Designing a minibinder for bacterial holo-[acyl-carrier-protein] synthase

Target synthase: MPLSLSSWRGIFHGKMIYGIGIDIIKIARFERALGRWGERLYKKVFTLEELSFCLKKAQPGKHLALRFAAKEAFLKALGIGMFQGVAWKEIEILNDPLGRPQIRLMGEAERICRKKGIKEVFVSISHEEEYGIAQVLLEV

Starting binder: DDEEILYEFVKDWADDDDMDEELLREAAKLILEQMREMGLDDLSTVTFGQFLDAIDEIAENSEDGAEVLYEVFAQ

The predicted pose of the binder on its target:
């Protein structure tokens, strides 16, 4: 195979990982924050669809905490902090028909990903007793 | 300016055009001071969880700080 610049570029256009982020959350701590800060925290962090889904569950605070962890993991994977223009609600976590979490991006989160060439966003969420964990992988 | 970055965020959170600007700036100052005490010196790397830890800590450990933050952040 020739090693010209054109050839070389073709070989390197496969799928690649832009970034990986992970977040561990203590569910009770987040539930305490929800209780302390109330409706403004709910409205600033979660979409109506997320709230509609989570508030029907037996342990609504747990399900909200897991989604919060996923939003955090996404920002870590993208390499930006909370003061860089992305609103929490722009990173929406919804379940597919098989019950697996999926991320839908809107607004500035979507624009940044498009600009960076990110093609797919993968998320996985698990929890055990006191803790939840979310991992996000960004593929280019 | 870190305090101005926090002021703009706090103002956006409150989403209340009638809220006292001095109160919003006091909240921003309290949060910045708490973040410094937690070793969070670079706002560009601060996470949502670290921000929540900071305001929870203020609310738990200062009656005057709690009063300010509840007016701005709670509803």
């Amino acid at each position: 195979m020739p090693l010209s610049l054109s050839s070389w570029r073709g070989i390197f256009h496969g799928k690649m990982i832009y970034g990986i982020g992970i977040d561990i959350i203590k569910i009770a701590r987040f539930e305490r924050a929800l209780g302390r800060w109330g409706e403004r925290l709910y409205k600033k962090v979660f979409t109506l669809e997320e709230l509609s889904f989570c508030l029907k569950k037996a342990q609504p605070g747990k399900h909200l905490a897991l989604r919060f962890a996923a939003k955090e993991a996404f920002l870590k994977a993208l390499g930006i902090g909370m003061f860089q223009g992305v609103a929490w609600k722009e990173i929406e976590i919804l379940n597919d028909p098989l019950g697996r979490p999926q991320i839908r991006l809107m607004g500035e989160a979507e624009r940044i990903c498009r600009k960076k060439g990110i093609k797919e966003v993968f998320v996985s969420i698990s929890h055990e007793e006191e803790y939840g964990i979310a991992q996000v992988l960004l593929e280019v | 300016d870190d305090e101005e970055i926090l002021y703009e965020f706090v103002k956006d959170w409150a989403d209340d055009d009638d809220m006292d600007e001095e109160l919003l700036r006091e909240a921003a100052k309290l949060i910045l001071e708490q973040m410094r005490e937690m070793g969070l010196d670079d706002l560009s790397t601060v996470t949502f969880g670290q921000f929540l830890d900071a305001i929870d800590e203020i609310a738990e450990n200062s009656e005057d700080g709690a009063e300010v933050l509840y007016e701005v952040f709670a509803q």

All structures and changes in binding described here are computed predictions, not measurements.

With the starting binder as the template, what does I55M do? The binder's Ile55, in helix 3, packs against the target's Trp37.

Result: Predicted binding is essentially unchanged, and the template stays. Methionine also lies against Trp37, so either hydrophobic side chain seems able to cover this ring.

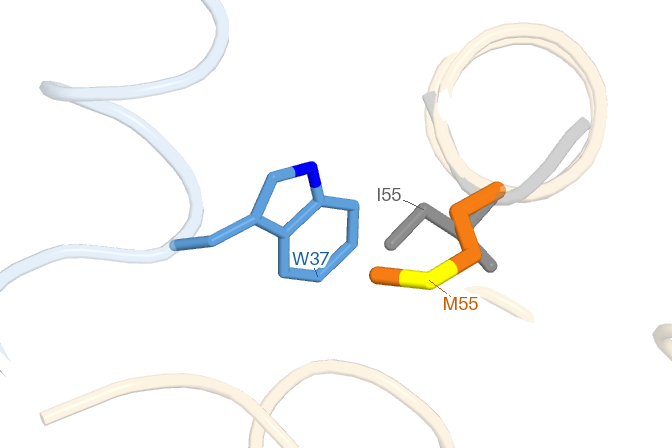
I55M beside the target's Trp37, with the old side chain gray, the new one orange and target residues blue. These views use one predicted model apiece and draw its polar contacts as dashes; a bond that most other predictions lack is treated as absent in the text.

How does F48L/A59S/F73K fare? In helix 3, the binder's Phe48 sits among the target's Phe68, Glu72, Leu75, Met82 and Trp88, while Ala59 touches the target's Arg36 and Trp37. The binder's Phe73, in helix 4, also rests on Trp37.

Result: The variant is predicted to impair binding severely and is dropped. Leucine no longer reaches Leu75, serine loses the packing alanine had, and lysine, though still on Trp37, brings a positive charge near Arg36. Lost packing and repulsion may both contribute, but the replacements cannot be judged separately.

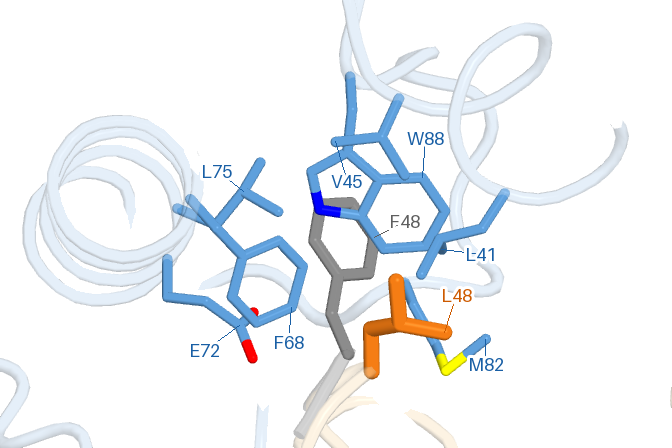
F48L with target residues including Phe68, Glu72, Leu75, Met82 and Trp88.

What happens with V46A? The binder's Val46, in the loop before helix 3, touches the target's Met82 and Phe83 and forms a backbone hydrogen bond with Met82.

Result: Binding is predicted to stay about the same, so valine remains. Alanine gives up packing on Met82 but keeps the Phe83 contact and the backbone bond, which may matter more than side-chain size.

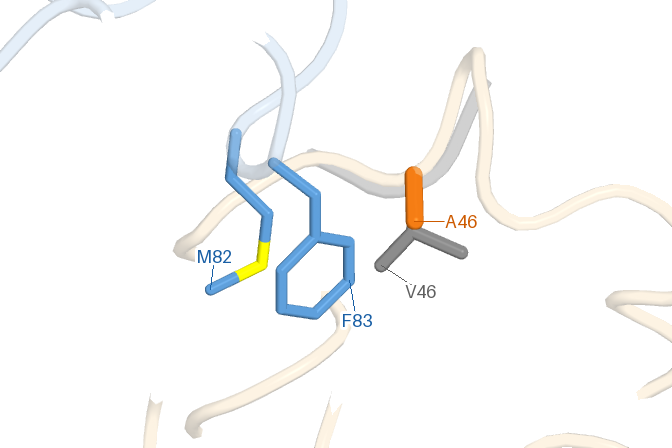
V46A next to the target's Met82 and Phe83.

What is the effect of S44L, in the same loop? The backbone of the binder's Ser44 is hydrogen-bonded to that of the target's Gly81.

Result: No real change in binding is predicted, and the template keeps serine. Leucine preserves the bond and adds contact with the target's Gln84, a polar residue that probably offers it little hydrophobic surface.

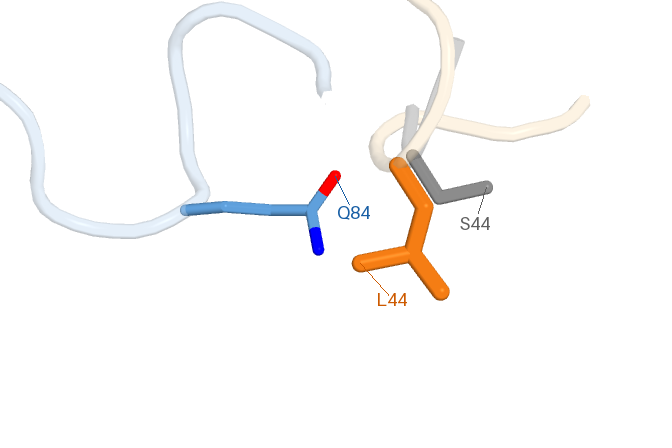
S44L and the target's Gln84.

How does V72F compare? The binder's Val72, in helix 4, hydrogen-bonds through its backbone to the target's Arg40.

Result: The variant is level with the template in predicted binding and is not adopted. Phenylalanine only grazes Arg40 and the hydrogen bond disappears, suggesting that this bond is dispensable.

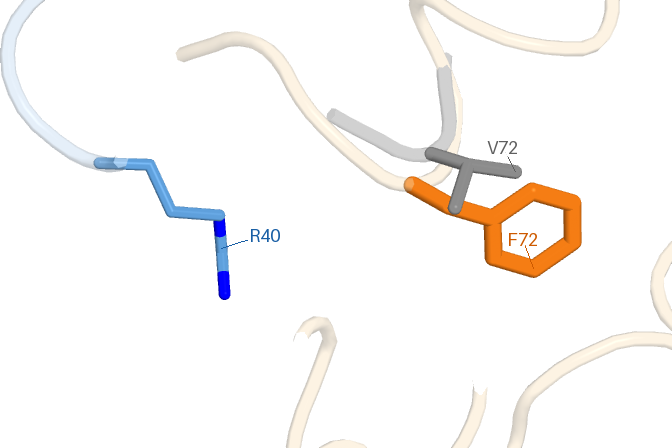
V72F near the target's Arg40.

What follows from L52W? The binder's Leu52, in helix 3, nestles against the target's Phe30 and Phe68.

Result: This replacement is predicted to impair binding, so leucine stays. Tryptophan leaves both rings for the target's Ala33 and Trp37, and the binder's Asp56 loses its hydrogen bond to Trp37. The indole is probably too large for the space leucine fills.

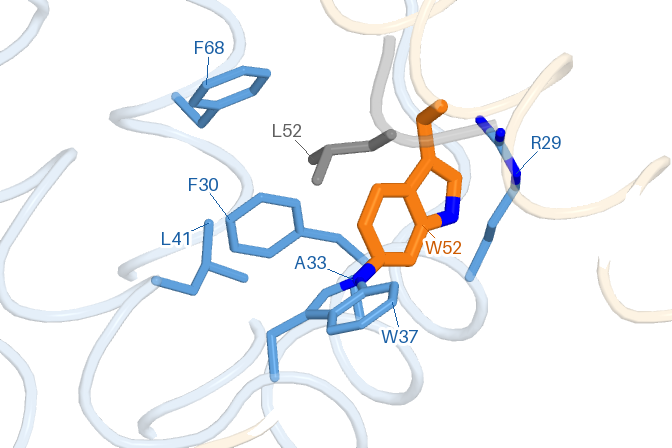
L52W among target residues including Phe30, Ala33, Trp37 and Phe68.

What does A14G/M19F/F73M do? The binder's Ala14, in helix 1, and Met19, in the following loop, only brush the target's Arg40. The binder's Phe73 lies on the target's Trp37.

Result: The combination is predicted to improve binding and becomes the template. Phe19 now packs against Arg40, Met73 maintains the Trp37 contact, and Gly14 remains marginal. An aromatic ring can pair well with arginine, which is a plausible source of the gain, though this variant cannot single out any replacement.

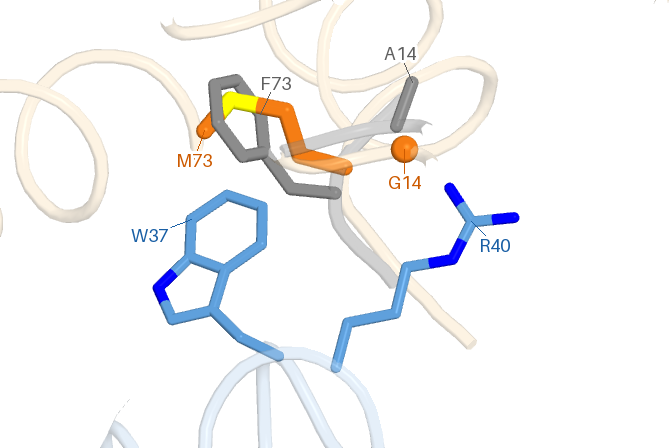
F73M and A14G with the target's Trp37 and Arg40.

What happens with E60K? The binder's Glu60, in helix 3, lies against the target's Arg36 and forms a salt bridge with it.

Result: Reversing the charge is predicted to impair binding, and glutamate is retained. Lysine hardly meets Arg36, and the binder's Tyr70 also loses its hydrogen bond to that arginine. An acidic partner likely both attracts Arg36 and holds it in place.

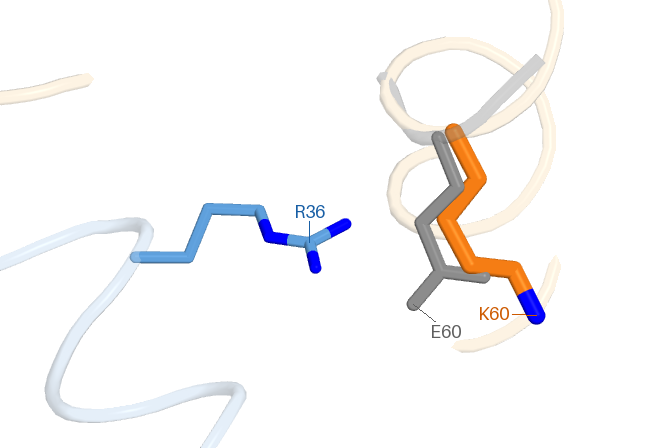
E60K beside the target's Arg36.

How does S44F/F48H/Q75E perform? The binder's Ser44 has its backbone bond to the target's Gly81. In this template, the binder's Phe48 contacts the target's Leu41, Val45, Phe68, Met82 and Trp88, while Gln75, at the binder's end, skims the target's Trp37 to Arg40.

Result: Together these are predicted to impair binding, and none is kept. Phe44 reaches the target's Gln84, His48 trades Leu41 and Val45 for the target's Leu75 and a side-chain hydrogen bond to its Glu72, and Glu75 forms a backbone bond with Trp37. These contacts do not explain the decline.

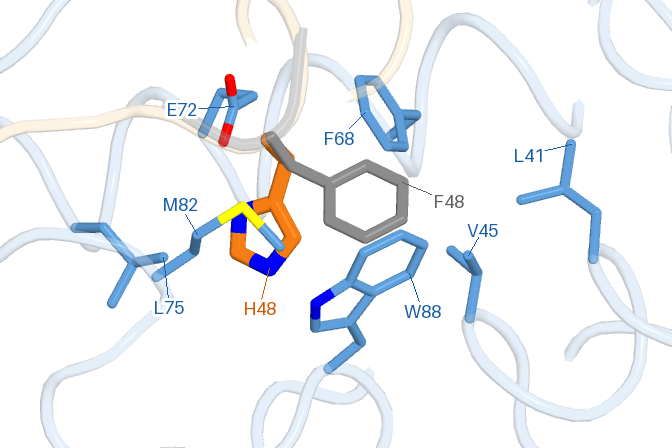
F48H with target residues including Leu41, Val45, Phe68, Glu72, Met82 and Trp88.

What is the effect of G14D? The binder's Gly14 makes only glancing contact with the target's Arg40.

Result: Predicted binding holds steady, and the template is unchanged. Aspartate forms a salt bridge with Arg40, but the cost of shedding water from the charged groups may cancel the benefit.

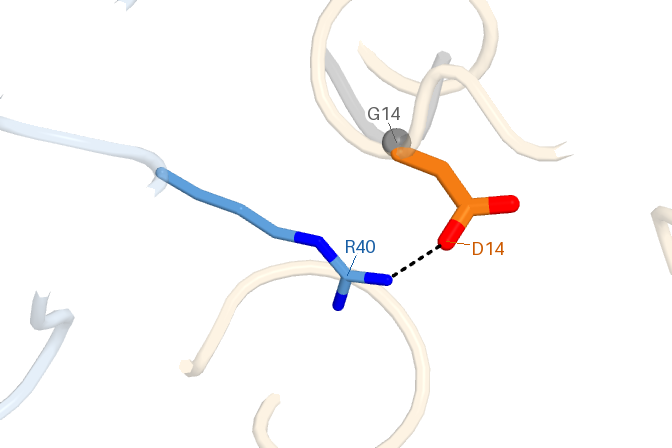
G14D and the target's Arg40.

What does F48S do? The binder's Phe48 occupies the pocket lined by the target's Leu41, Val45, Phe68, Met82 and Trp88, with a backbone hydrogen bond to the target's Glu72.

Result: Serine is predicted to improve binding, making this variant the template. It keeps the backbone bond, still touches Phe68 and Trp88, and adds side-chain hydrogen bonds to Glu72 and Trp88. The binder's Trp13 now reaches Trp88, and its Thr47 meets Glu72. A small hydroxyl-bearing residue seems to satisfy the pocket's polar groups while leaving its neighbors room to settle.

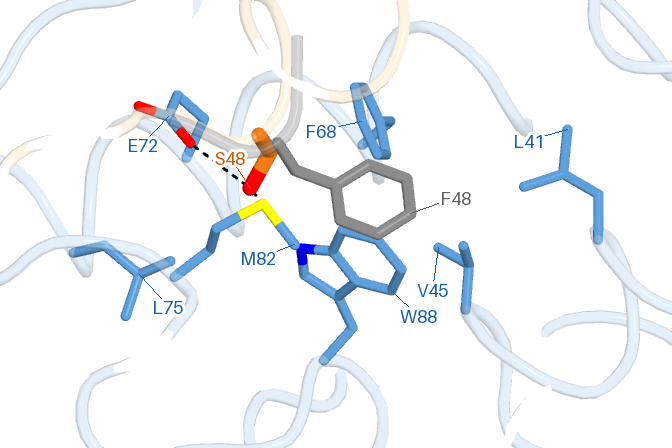
F48S among target residues including Phe68, Glu72, Met82 and Trp88.

How does F51M fare? The binder's Phe51, in helix 3, rests against the target's Met82 and Phe83.

Result: The replacement is predicted to impair binding and is set aside. Methionine keeps Met82 and touches the target's Trp88 but loses Phe83. A rigid aromatic ring probably supports this hydrophobic target loop better than a flexible chain does.

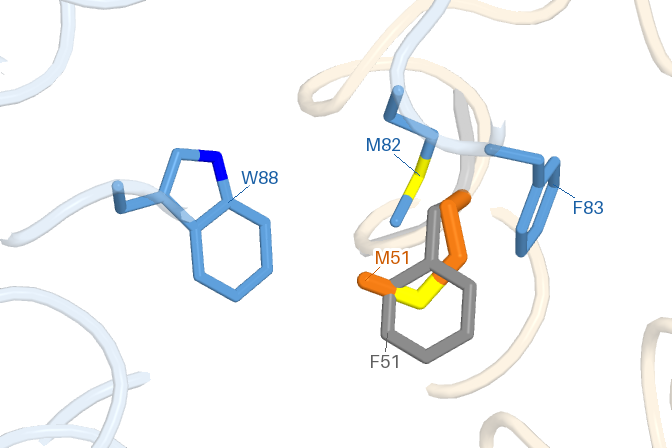
F51M with the target's Met82, Phe83 and Trp88.

What happens with S48W? The binder's Ser48 touches the target's Phe68 and hydrogen-bonds to its Glu72 and Trp88.

Result: Tryptophan is predicted to impair binding, so serine stays. The larger side chain reaches the target's Leu75, Met82 and Ala87, but the side-chain hydrogen bonds vanish and the binder's Phe9 loses contact with the target's Lys44 and Trp88. Filling the pocket apparently does not repay those losses.

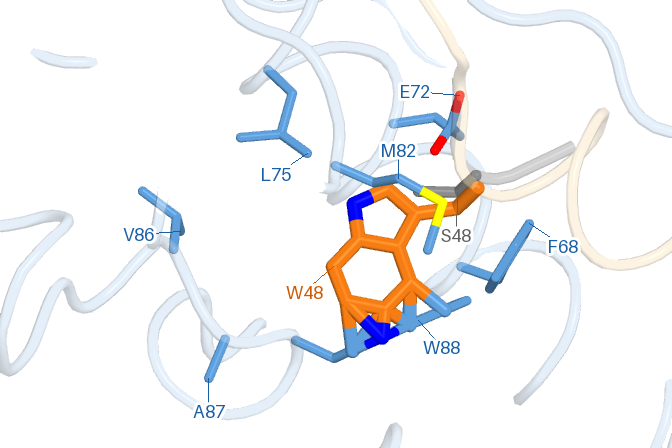
S48W with target residues including Phe68, Glu72, Leu75, Met82, Ala87 and Trp88.

What follows from S44D/E60I/E71W? The binder's Ser44 contacts the target's Gly81 and Gln84, and Glu60 pairs with the target's Arg36. The binder's Glu71, in helix 4, is only just within reach of the target's Arg40.

Result: This set is predicted to impair binding and is discarded. Asp44 keeps serine's contacts, Ile60 cannot form the salt bridge, and Trp71 finds no lasting partner. The binder's Ala59 and Tyr70 also let go of Arg36. Loss of the acid at position 60 is a likely contributor, as with E60K, but is not isolated here.

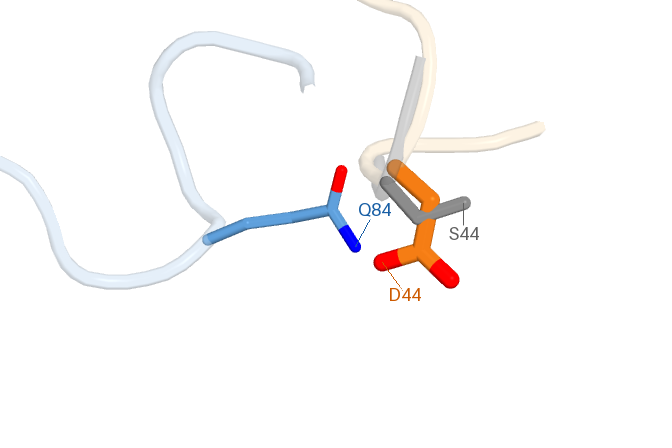
S44D beside the target's Gln84.

What does G14A do, restoring the starting residue? The binder's Gly14 sits at the fringe of the target's Arg40.

Result: Alanine is predicted to improve binding and enters the template. Its backbone hydrogen-bonds to Arg40, as does that of the binder's Ala74 in place of Val72, and the binder's Trp13 gains contact with the target's Trp37. Alanine favors a helix more than glycine or aspartate does and may steady helix 1. The earlier gain from A14G/M19F/F73M therefore probably came from its other replacements.

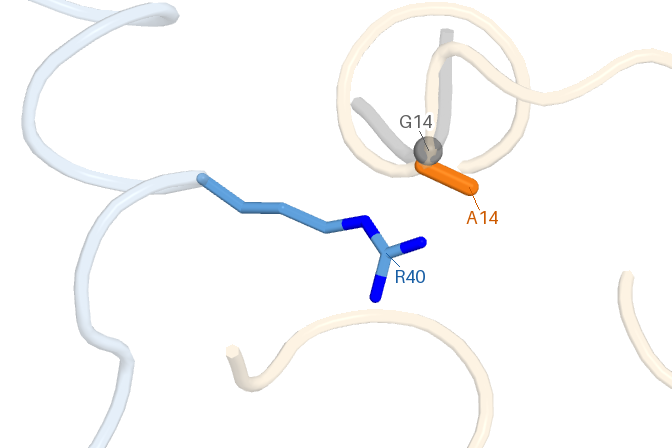
G14A near the target's Arg40.

How does L52Q/D56N/E60A compare? Along helix 3, the binder's Leu52 packs against the target's Arg29, Phe30, Ala33 and Phe68. Its Asp56 forms salt bridges with the target's Arg29 and Arg36 and a hydrogen bond with the target's Trp37, while its Glu60 pairs with Arg36.

Result: The variant is predicted to impair binding greatly, and the template stands. Gln52 withdraws from the aromatic rings, Asn56 holds only a hydrogen bond to Arg36, and Ala60 has no stable contact. Losing hydrophobic packing and charge pairing together probably explains the size of the drop, though each share is unknown.

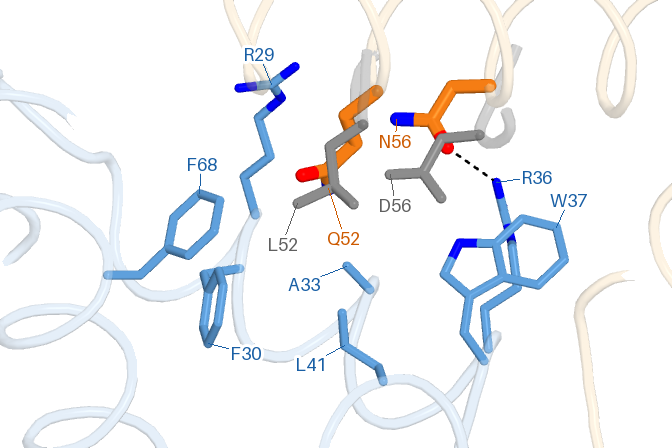
L52Q and D56N with target residues including Arg29, Phe30, Arg36, Trp37 and Phe68.

What is the effect of L6A? The binder's Leu6, in helix 1, touches the target's Phe83.

Result: The prediction shows no appreciable change in binding, and leucine is kept. Alanine loses the contact, but other binder residues surrounding Phe83 may be enough to cover it.

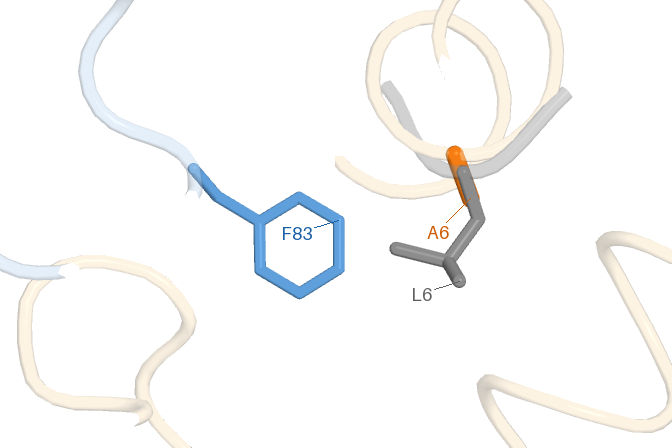
L6A and the target's Phe83.

The best design overall carries M19F/F48S/F73M relative to the start. It is predicted to bind far better than the starting binder, with a confidently modelled interface.

Final binder: DDEEILYEFVKDWADDDDFDEELLREAAKLILEQMREMGLDDLSTVTSGQFLDAIDEIAENSEDGAEVLYEVMAQ

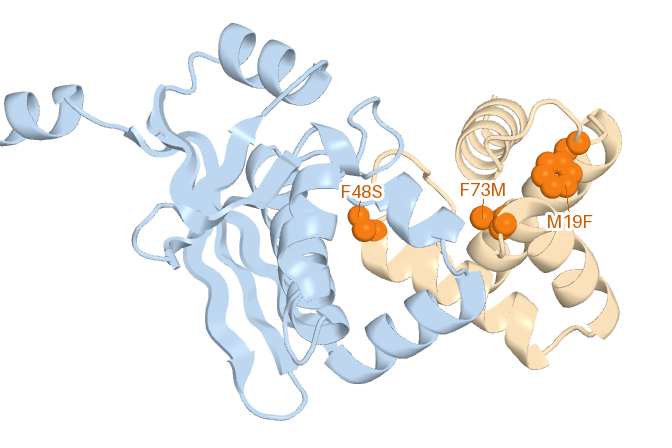
The final complex, with the target pale blue, the binder pale orange and the side chains that differ from the start as orange spheres.

What does this target want from a binder? The predictions favor a helix 3 that combines packing with polar contacts. It needs a small hydrogen-bonding serine at position 48 for the target's Glu72 and Trp88, an aromatic ring at 51 for the target's Met82 and Phe83, and a leucine-sized hydrophobe at 52 for the target's Phe30 and Phe68. Acids at 56 and 60 suit the target's Arg29 and Arg36, although only position 60 is tested alone.

Around the target's Trp37 and Arg40, the predictions favor alanine at binder position 14 and the pairing of Phe19 with Met73. The binder's Phe9 and Trp13 pack broadly against the target, including Lys44 and Trp88, but are untested. Binder positions 44 and 46 supply backbone hydrogen bonds and, like 6, 55 and 72, tolerate the single replacements tried.

The predictions argue against tryptophan at binder positions 48 and 52, methionine at 51, and removing acids or adding positive charge near the target's Arg36. An extra contact or salt bridge does not by itself promise stronger predicted binding.